Designing an antibody against a Spo0E family phosphatase

The target is a Spo0E family aspartic acid phosphatase from Senegalia massiliensis, or possibly one domain of it. The site is largely helical, with an intervening loop, and mixes charged and nonpolar side chains.

Target sequence: MFLNYKMKSLLIVEGVKMKINEKINIFRDELNYLISINANYYEIYKLSIYIDSLILEYYREIKKNKSS

Starting antibody Fv: VH: QVHLQQSGAELLRPGTSVKMSCKASGYSFTYYYIGWTKQRPGHGLEWIGDILSEIDSTNYNEKFKGKATLTADKSSSTAYMQFSSLTSEDSAIYYCARRGISKKSRNRFDYWGQGTSVTVSS VL: DIILTQDELSNPVTSGESVSISCRSSKSLVNSNGNNLLNWFLQRPGQSPQLLIYLASNRHSGVSDRFSGSGSGTDFTLEISRVKAEDVGVYYCQQALQGTPTFGGGTKLEIK

Every complex here is a computer model, and every outcome is a prediction from those models, not a measurement. Antibody residues are marked HC (heavy chain) or LC (light chain) and numbered sequentially along each chain; unmarked residues belong to the target. Each mutant is made from, and compared with, the baseline: the best design so far.

1. Q: HC I101, in CDR-H3, rests against target I26, F27 and E30. What does HC I101L do? A: It is predicted to be harmless but no help, and is not kept. Leucine meets the same residues, suggesting that this patch accepts either aliphatic shape.

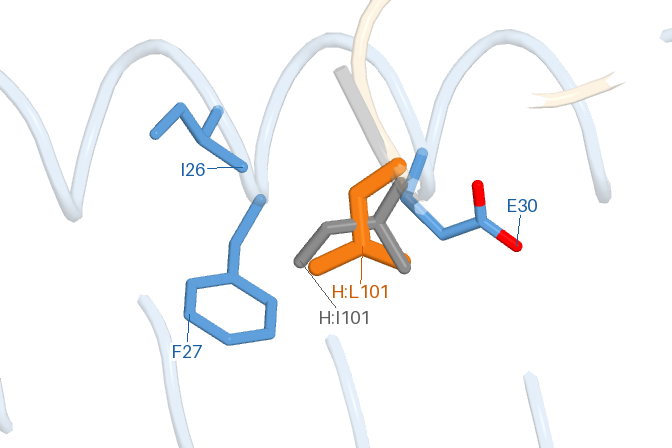
HC I101L beside target I26, F27 and E30, with the old side chain gray, the new one orange and target residues blue. In every panel, a dashed line is a polar contact in that particular model; a bond that most other predictions lack is treated as absent in the text.

2. Q: HC D56, in CDR-H2, has a backbone hydrogen bond with target K46. How does HC D56Q fare? A: The calculation shows no real preference, so the baseline stands. The bond persists with glutamine, and the lost negative charge appears to matter little.

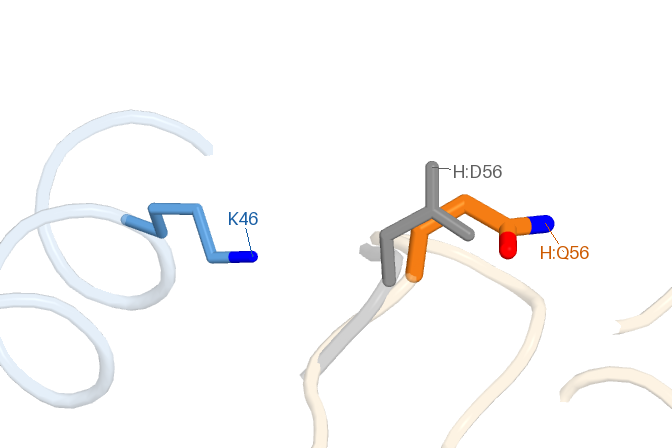
HC D56Q with target K46.

3. Q: HC S28, in CDR-H1, has no stable contact with the target. What follows from HC S28D? A: The mutant outperforms in silico and becomes the baseline. Aspartate makes no stable contact either, but the pose shifts. HC T30 reaches F27, HC Y31 gains I26 while losing its hydrogen bond to K23, and HC Y33 turns from E30 to bond with E43, which HC S57 releases. The benefit seems indirect.

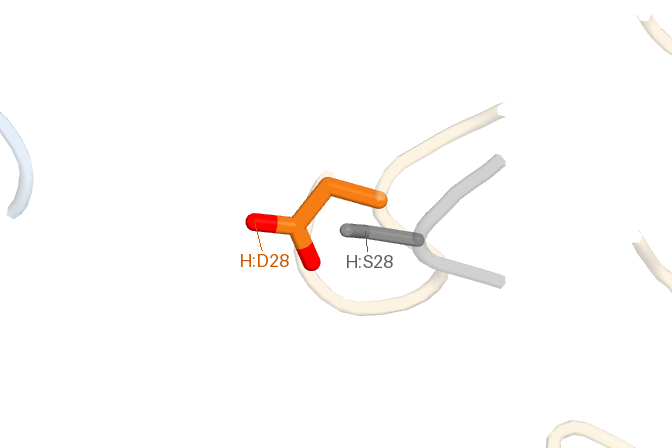
HC S28D, with no target residue near enough to draw.

4. Q: HC E54 forms a salt bridge with target K23, lies against F27 and hydrogen-bonds to Y50. HC I55 touches L47 and Y50, and HC I101 touches I26, F27 and E30. What if HC E54Y, I55L and I101L are combined? A: The calculation strongly disfavors the mutant, which is dropped. No reliable placement emerges. Losing the salt bridge is a plausible cause, but only HC I101L has been tested alone.

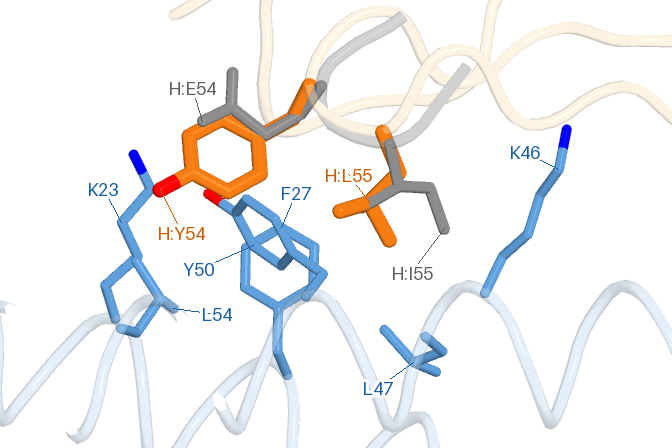
HC E54Y and I55L overlaid on the baseline pose, near target K23, F27, K46, L47 and Y50.

5. Q: HC Y31 lies against target K23, I26 and F27, HC E54 engages K23, F27 and Y50, and HC N59 grazes E43. How do HC Y31W, E54M and N59Y fare together? A: They are expected to reduce affinity sharply and are discarded. The model cannot settle on a complex. This mutant also lacks the glutamate facing K23, though either enlarged side chain could share the blame.

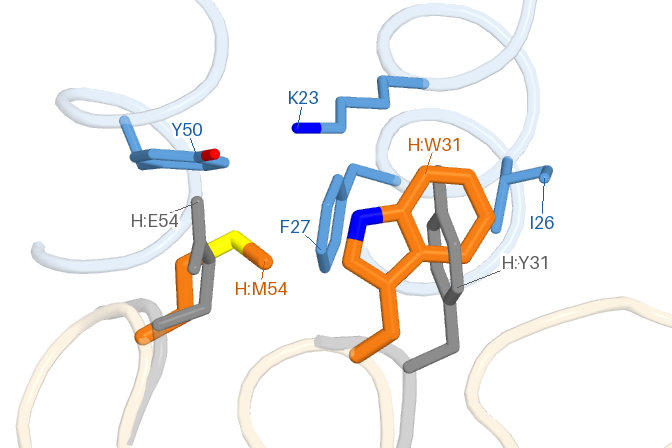
HC E54M and Y31W with target K23, I26, F27 and Y50.

6. Q: HC S57, in CDR-H2, lightly touches target E43 and K46. What does HC S57D do? A: It is predicted to be very harmful and is not kept. No dependable pose is found. Repulsion from E43 probably outweighs any attraction to K46.

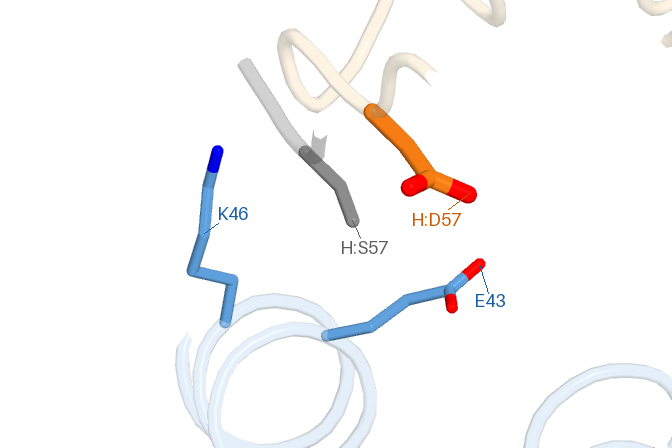
HC S57D with target E43 and K46.

7. Q: HC I55, in CDR-H2, sits against target L47 and Y50. What comes of HC I55Y? A: It is favored by the calculation and joins the baseline. Tyrosine keeps those neighbors and adds F27 and K46, so its ring likely covers more of this mostly nonpolar surface. HC S57 also regains its hydrogen bond to E43, while HC Y33 loses its own.

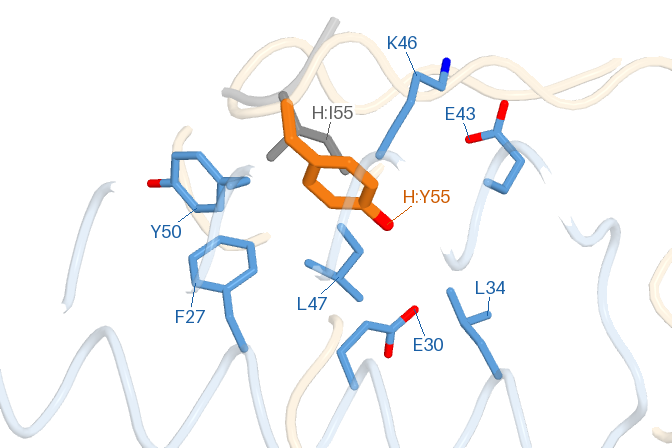
HC I55Y among target F27, K46, L47 and Y50.

8. Q: HC I101 touches target I26, F27 and E30. HC R106 forms a salt bridge with E30, bonds to the D29 backbone and leans on Y33, which LC A96 grazes. What happens with HC I101L, HC R106N and LC A96L? A: The combination is expected to enhance affinity, and all three carry forward. HC L101 keeps the same neighbors, HC N106 has no lasting contact, and LC L96 brushes Y33 and I37. HC S102 now hydrogen-bonds to D29, and HC N59 meets E43. Removing the long arginine may let CDR-H3 settle differently, but no single mutation can be credited.

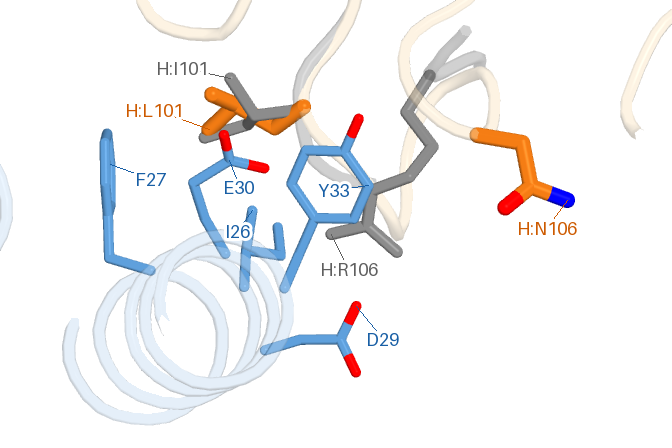
HC I101L and R106N with target I26, F27, D29, E30 and Y33.

9. Q: LC N31 hydrogen-bonds to target S36 and touches I37, LC S32 pairs backbone to backbone with S36, and LC L96 brushes Y33 and I37. How do LC N31V, S32R and L96E fare? A: The mutant performs about equally in silico, leaving the baseline unchanged. Both bonds to S36 disappear, while LC E96 gains one to Y33. The gains and losses may cancel.

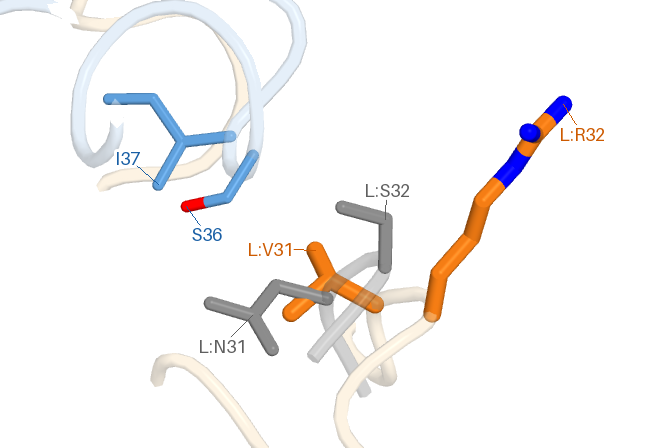
LC N31V and S32R with target S36 and I37.

10. Q: HC Y31, in CDR-H1, lies across target K23, I26 and F27. What does HC Y31N do? A: The mutant underperforms badly in silico and is dropped. Asparagine only skims K23 and F27, and HC T30 loses F27 too. A small polar side chain probably cannot replace the ring on this hydrophobic patch.

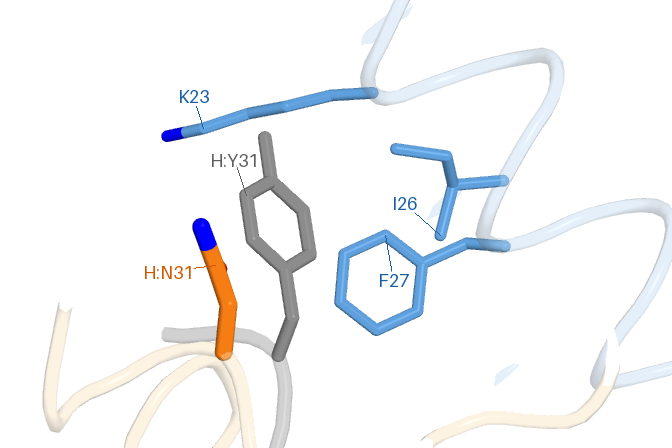
HC Y31N with target K23, I26 and F27.

11. Q: HC Y55 covers target F27, K46, L47 and Y50, HC L101 touches I26, F27 and E30, and LC Q98 pairs with the I37 backbone. What follows from HC Y55I, HC L101I and LC Q98G? A: The set is predicted to be neutral and is not adopted. HC I55 reaches only L47 and Y50, HC I101 keeps the same neighbors, and glycine preserves the backbone bond. New hydrogen bonds from HC N59 to N40 and HC S102 to E30 may compensate, so the advantage of HC Y55 could depend on context.

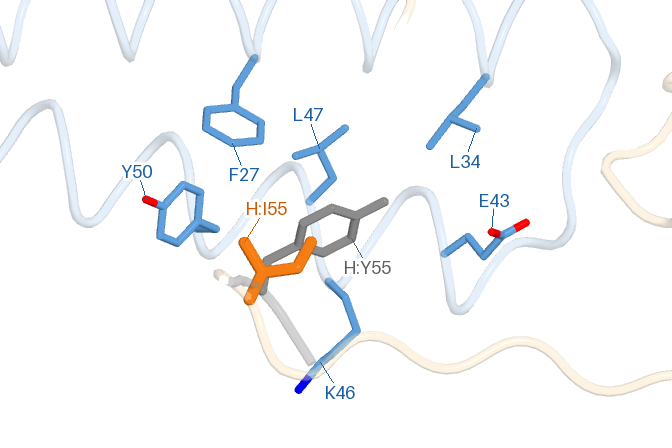
HC Y55I among target F27, K46, L47 and Y50.

12. Q: HC N107, in CDR-H3, hydrogen-bonds to target E30 and rests on Y33. What comes of HC N107A? A: The calculation disfavors it, so asparagine stays. Alanine holds neither contact, and HC Y33 also loses its bond to E30. HC R108 gains a salt bridge with E30, but this apparently fails to make up the loss.

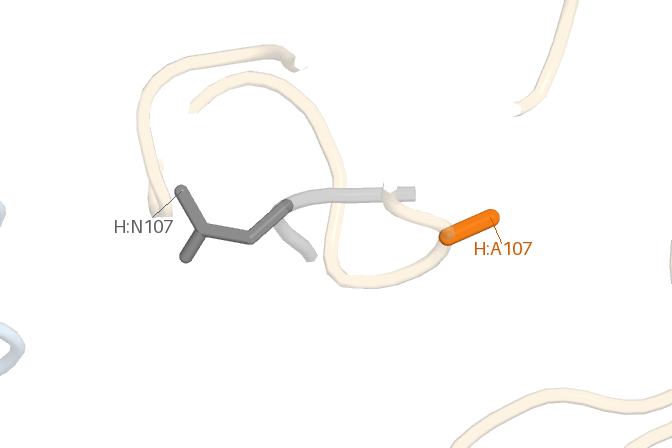
HC N107A, with the baseline antibody overlaid on the mutant pose and no target residue near enough to draw.

13. Q: HC T58 grazes target E43 and K46, HC N59 lies against E43, and LC L96 brushes Y33 and I37. How do HC T58L, HC N59M and LC L96N fare? A: Little change in affinity is expected, and the baseline stands. HC L58 makes a backbone hydrogen bond with E43, while the other new residues keep their predecessors' contacts. These peripheral positions seem tolerant.

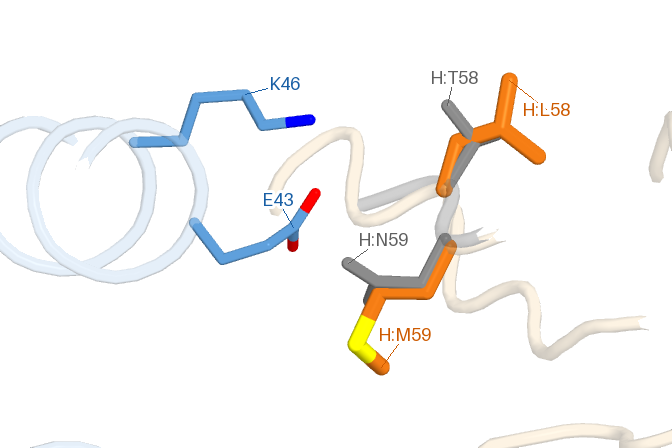
HC T58L and N59M with target E43 and K46.

14. Q: LC N58, in CDR-L2, has no stable contact with the target. What does LC N58K do? A: It is predicted to be harmless, without benefit, and is not kept. Lysine also stays clear of the target, which probably leaves its charge without a partner.

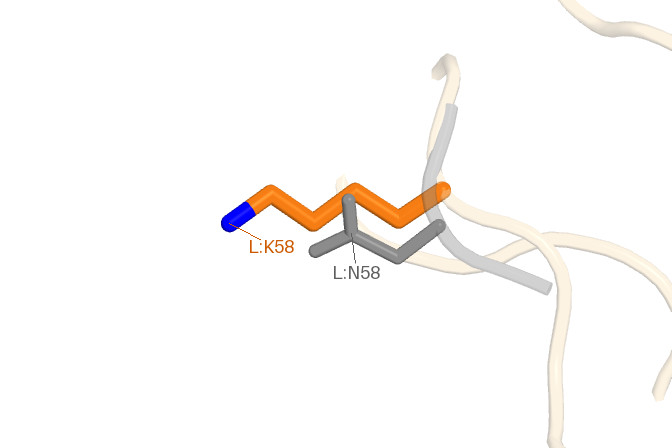
LC N58K, with no target residue near enough to draw.

15. Q: HC R108, in CDR-H3, has no stable contact with the target. What does HC R108Y do? A: The mutant underperforms in silico and is dropped. Tyrosine makes no lasting contact either, yet HC L101 loses I26, and HC S102 and HC K103 lose hydrogen bonds to D29. The arginine may support the loop's shape or complement the acidic surface nearby.

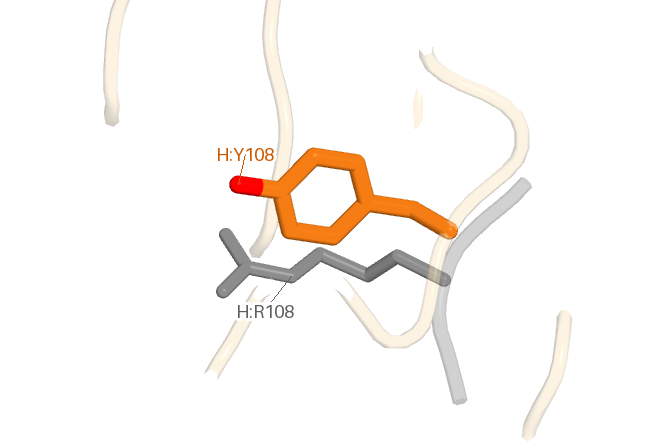
HC R108Y, with no target residue near enough to draw.

16. Q: HC T30 touches target F27, LC S32 pairs with the S36 backbone, and LC L97 rests on I37. What happens with HC T30S, LC S32T and LC L97V? A: The calculation rates the mutant about level with the baseline, which stays. LC T32 keeps the backbone bond and fits more closely against S36, while the shortened side chains only skim F27 and I37. Modest trimming here appears affordable.

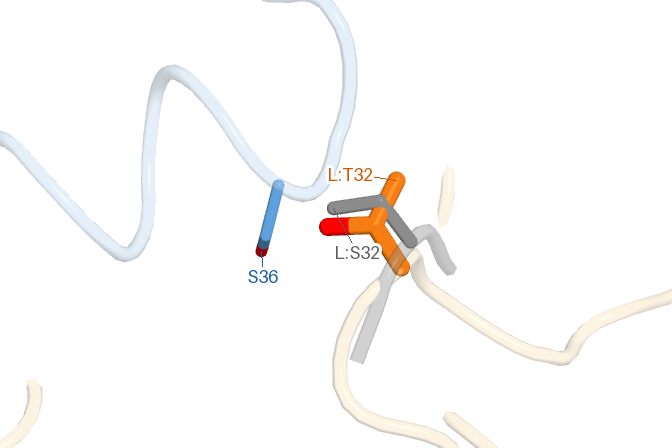
LC S32T with target S36.

17. Q: HC L52 grazes target F27, HC D56 has a backbone bond with K46, and HC N107 engages E30 and Y33. How do HC L52K, D56G and N107R fare? A: Together they are predicted to be harmful and are not kept. HC K52 forms a salt bridge with E43, and HC R107 does so with D29 and E30. However, HC G56 loses K46, HC L101 loses I26 and HC S102 loses D29. The new charge pairs may disturb the existing fit, though no single mutation can be blamed.

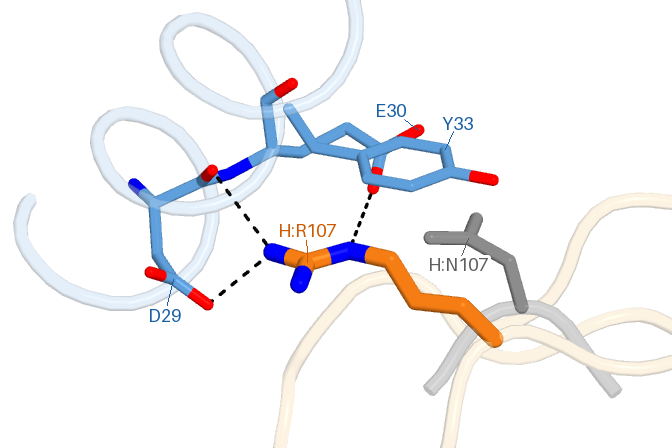
HC N107R with target D29, E30 and Y33.

The best design overall is mutant 8, which carries HC S28D, I55Y, I101L and R106N, plus LC A96L. It far outperforms the start in silico, and its modeled interface is moderately confident.

Final antibody Fv: VH: QVHLQQSGAELLRPGTSVKMSCKASGYDFTYYYIGWTKQRPGHGLEWIGDILSEYDSTNYNEKFKGKATLTADKSSSTAYMQFSSLTSEDSAIYYCARRGLSKKSNNRFDYWGQGTSVTVSS VL: DIILTQDELSNPVTSGESVSISCRSSKSLVNSNGNNLLNWFLQRPGQSPQLLIYLASNRHSGVSDRFSGSGSGTDFTLEISRVKAEDVGVYYCQQLLQGTPTFGGGTKLEIK

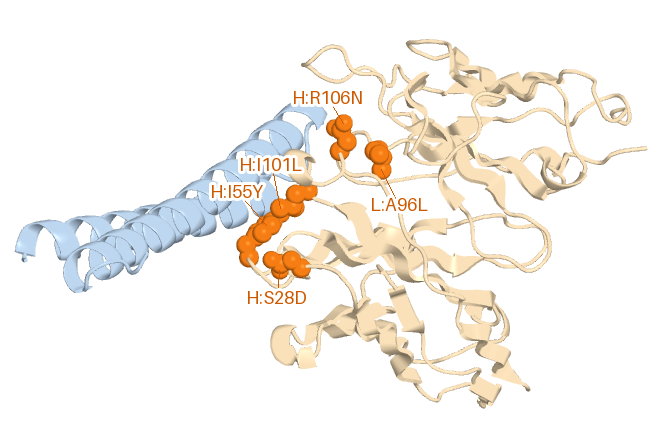
The final complex, with the target pale blue, the antibody pale orange and the mutated side chains as orange spheres.

What does this target want from a binder? The predictions favor covering its hydrophobic surface: tyrosine at HC 31 over I26 and F27, leucine or isoleucine at HC 101 beside it, and tyrosine at HC 55 over L47 and Y50, although isoleucine can serve there in some contexts. They favor polar partners around that surface, with serine at HC 57 facing E43 and asparagine at HC 107 facing E30. Glutamate at HC 54, opposite K23, looks worth keeping, though it is only ever replaced alongside other mutations. Away from direct contact, aspartate at HC 28 and arginine at HC 108 are preferred. The light chain's contacts with S36 and I37 appear more forgiving.

The calculations argue against an acid at HC 57, a small polar residue at HC 31 and alanine at HC 107. They also caution against prizing salt bridges alone, since a design can lose one and be favored, or gain them and be disfavored.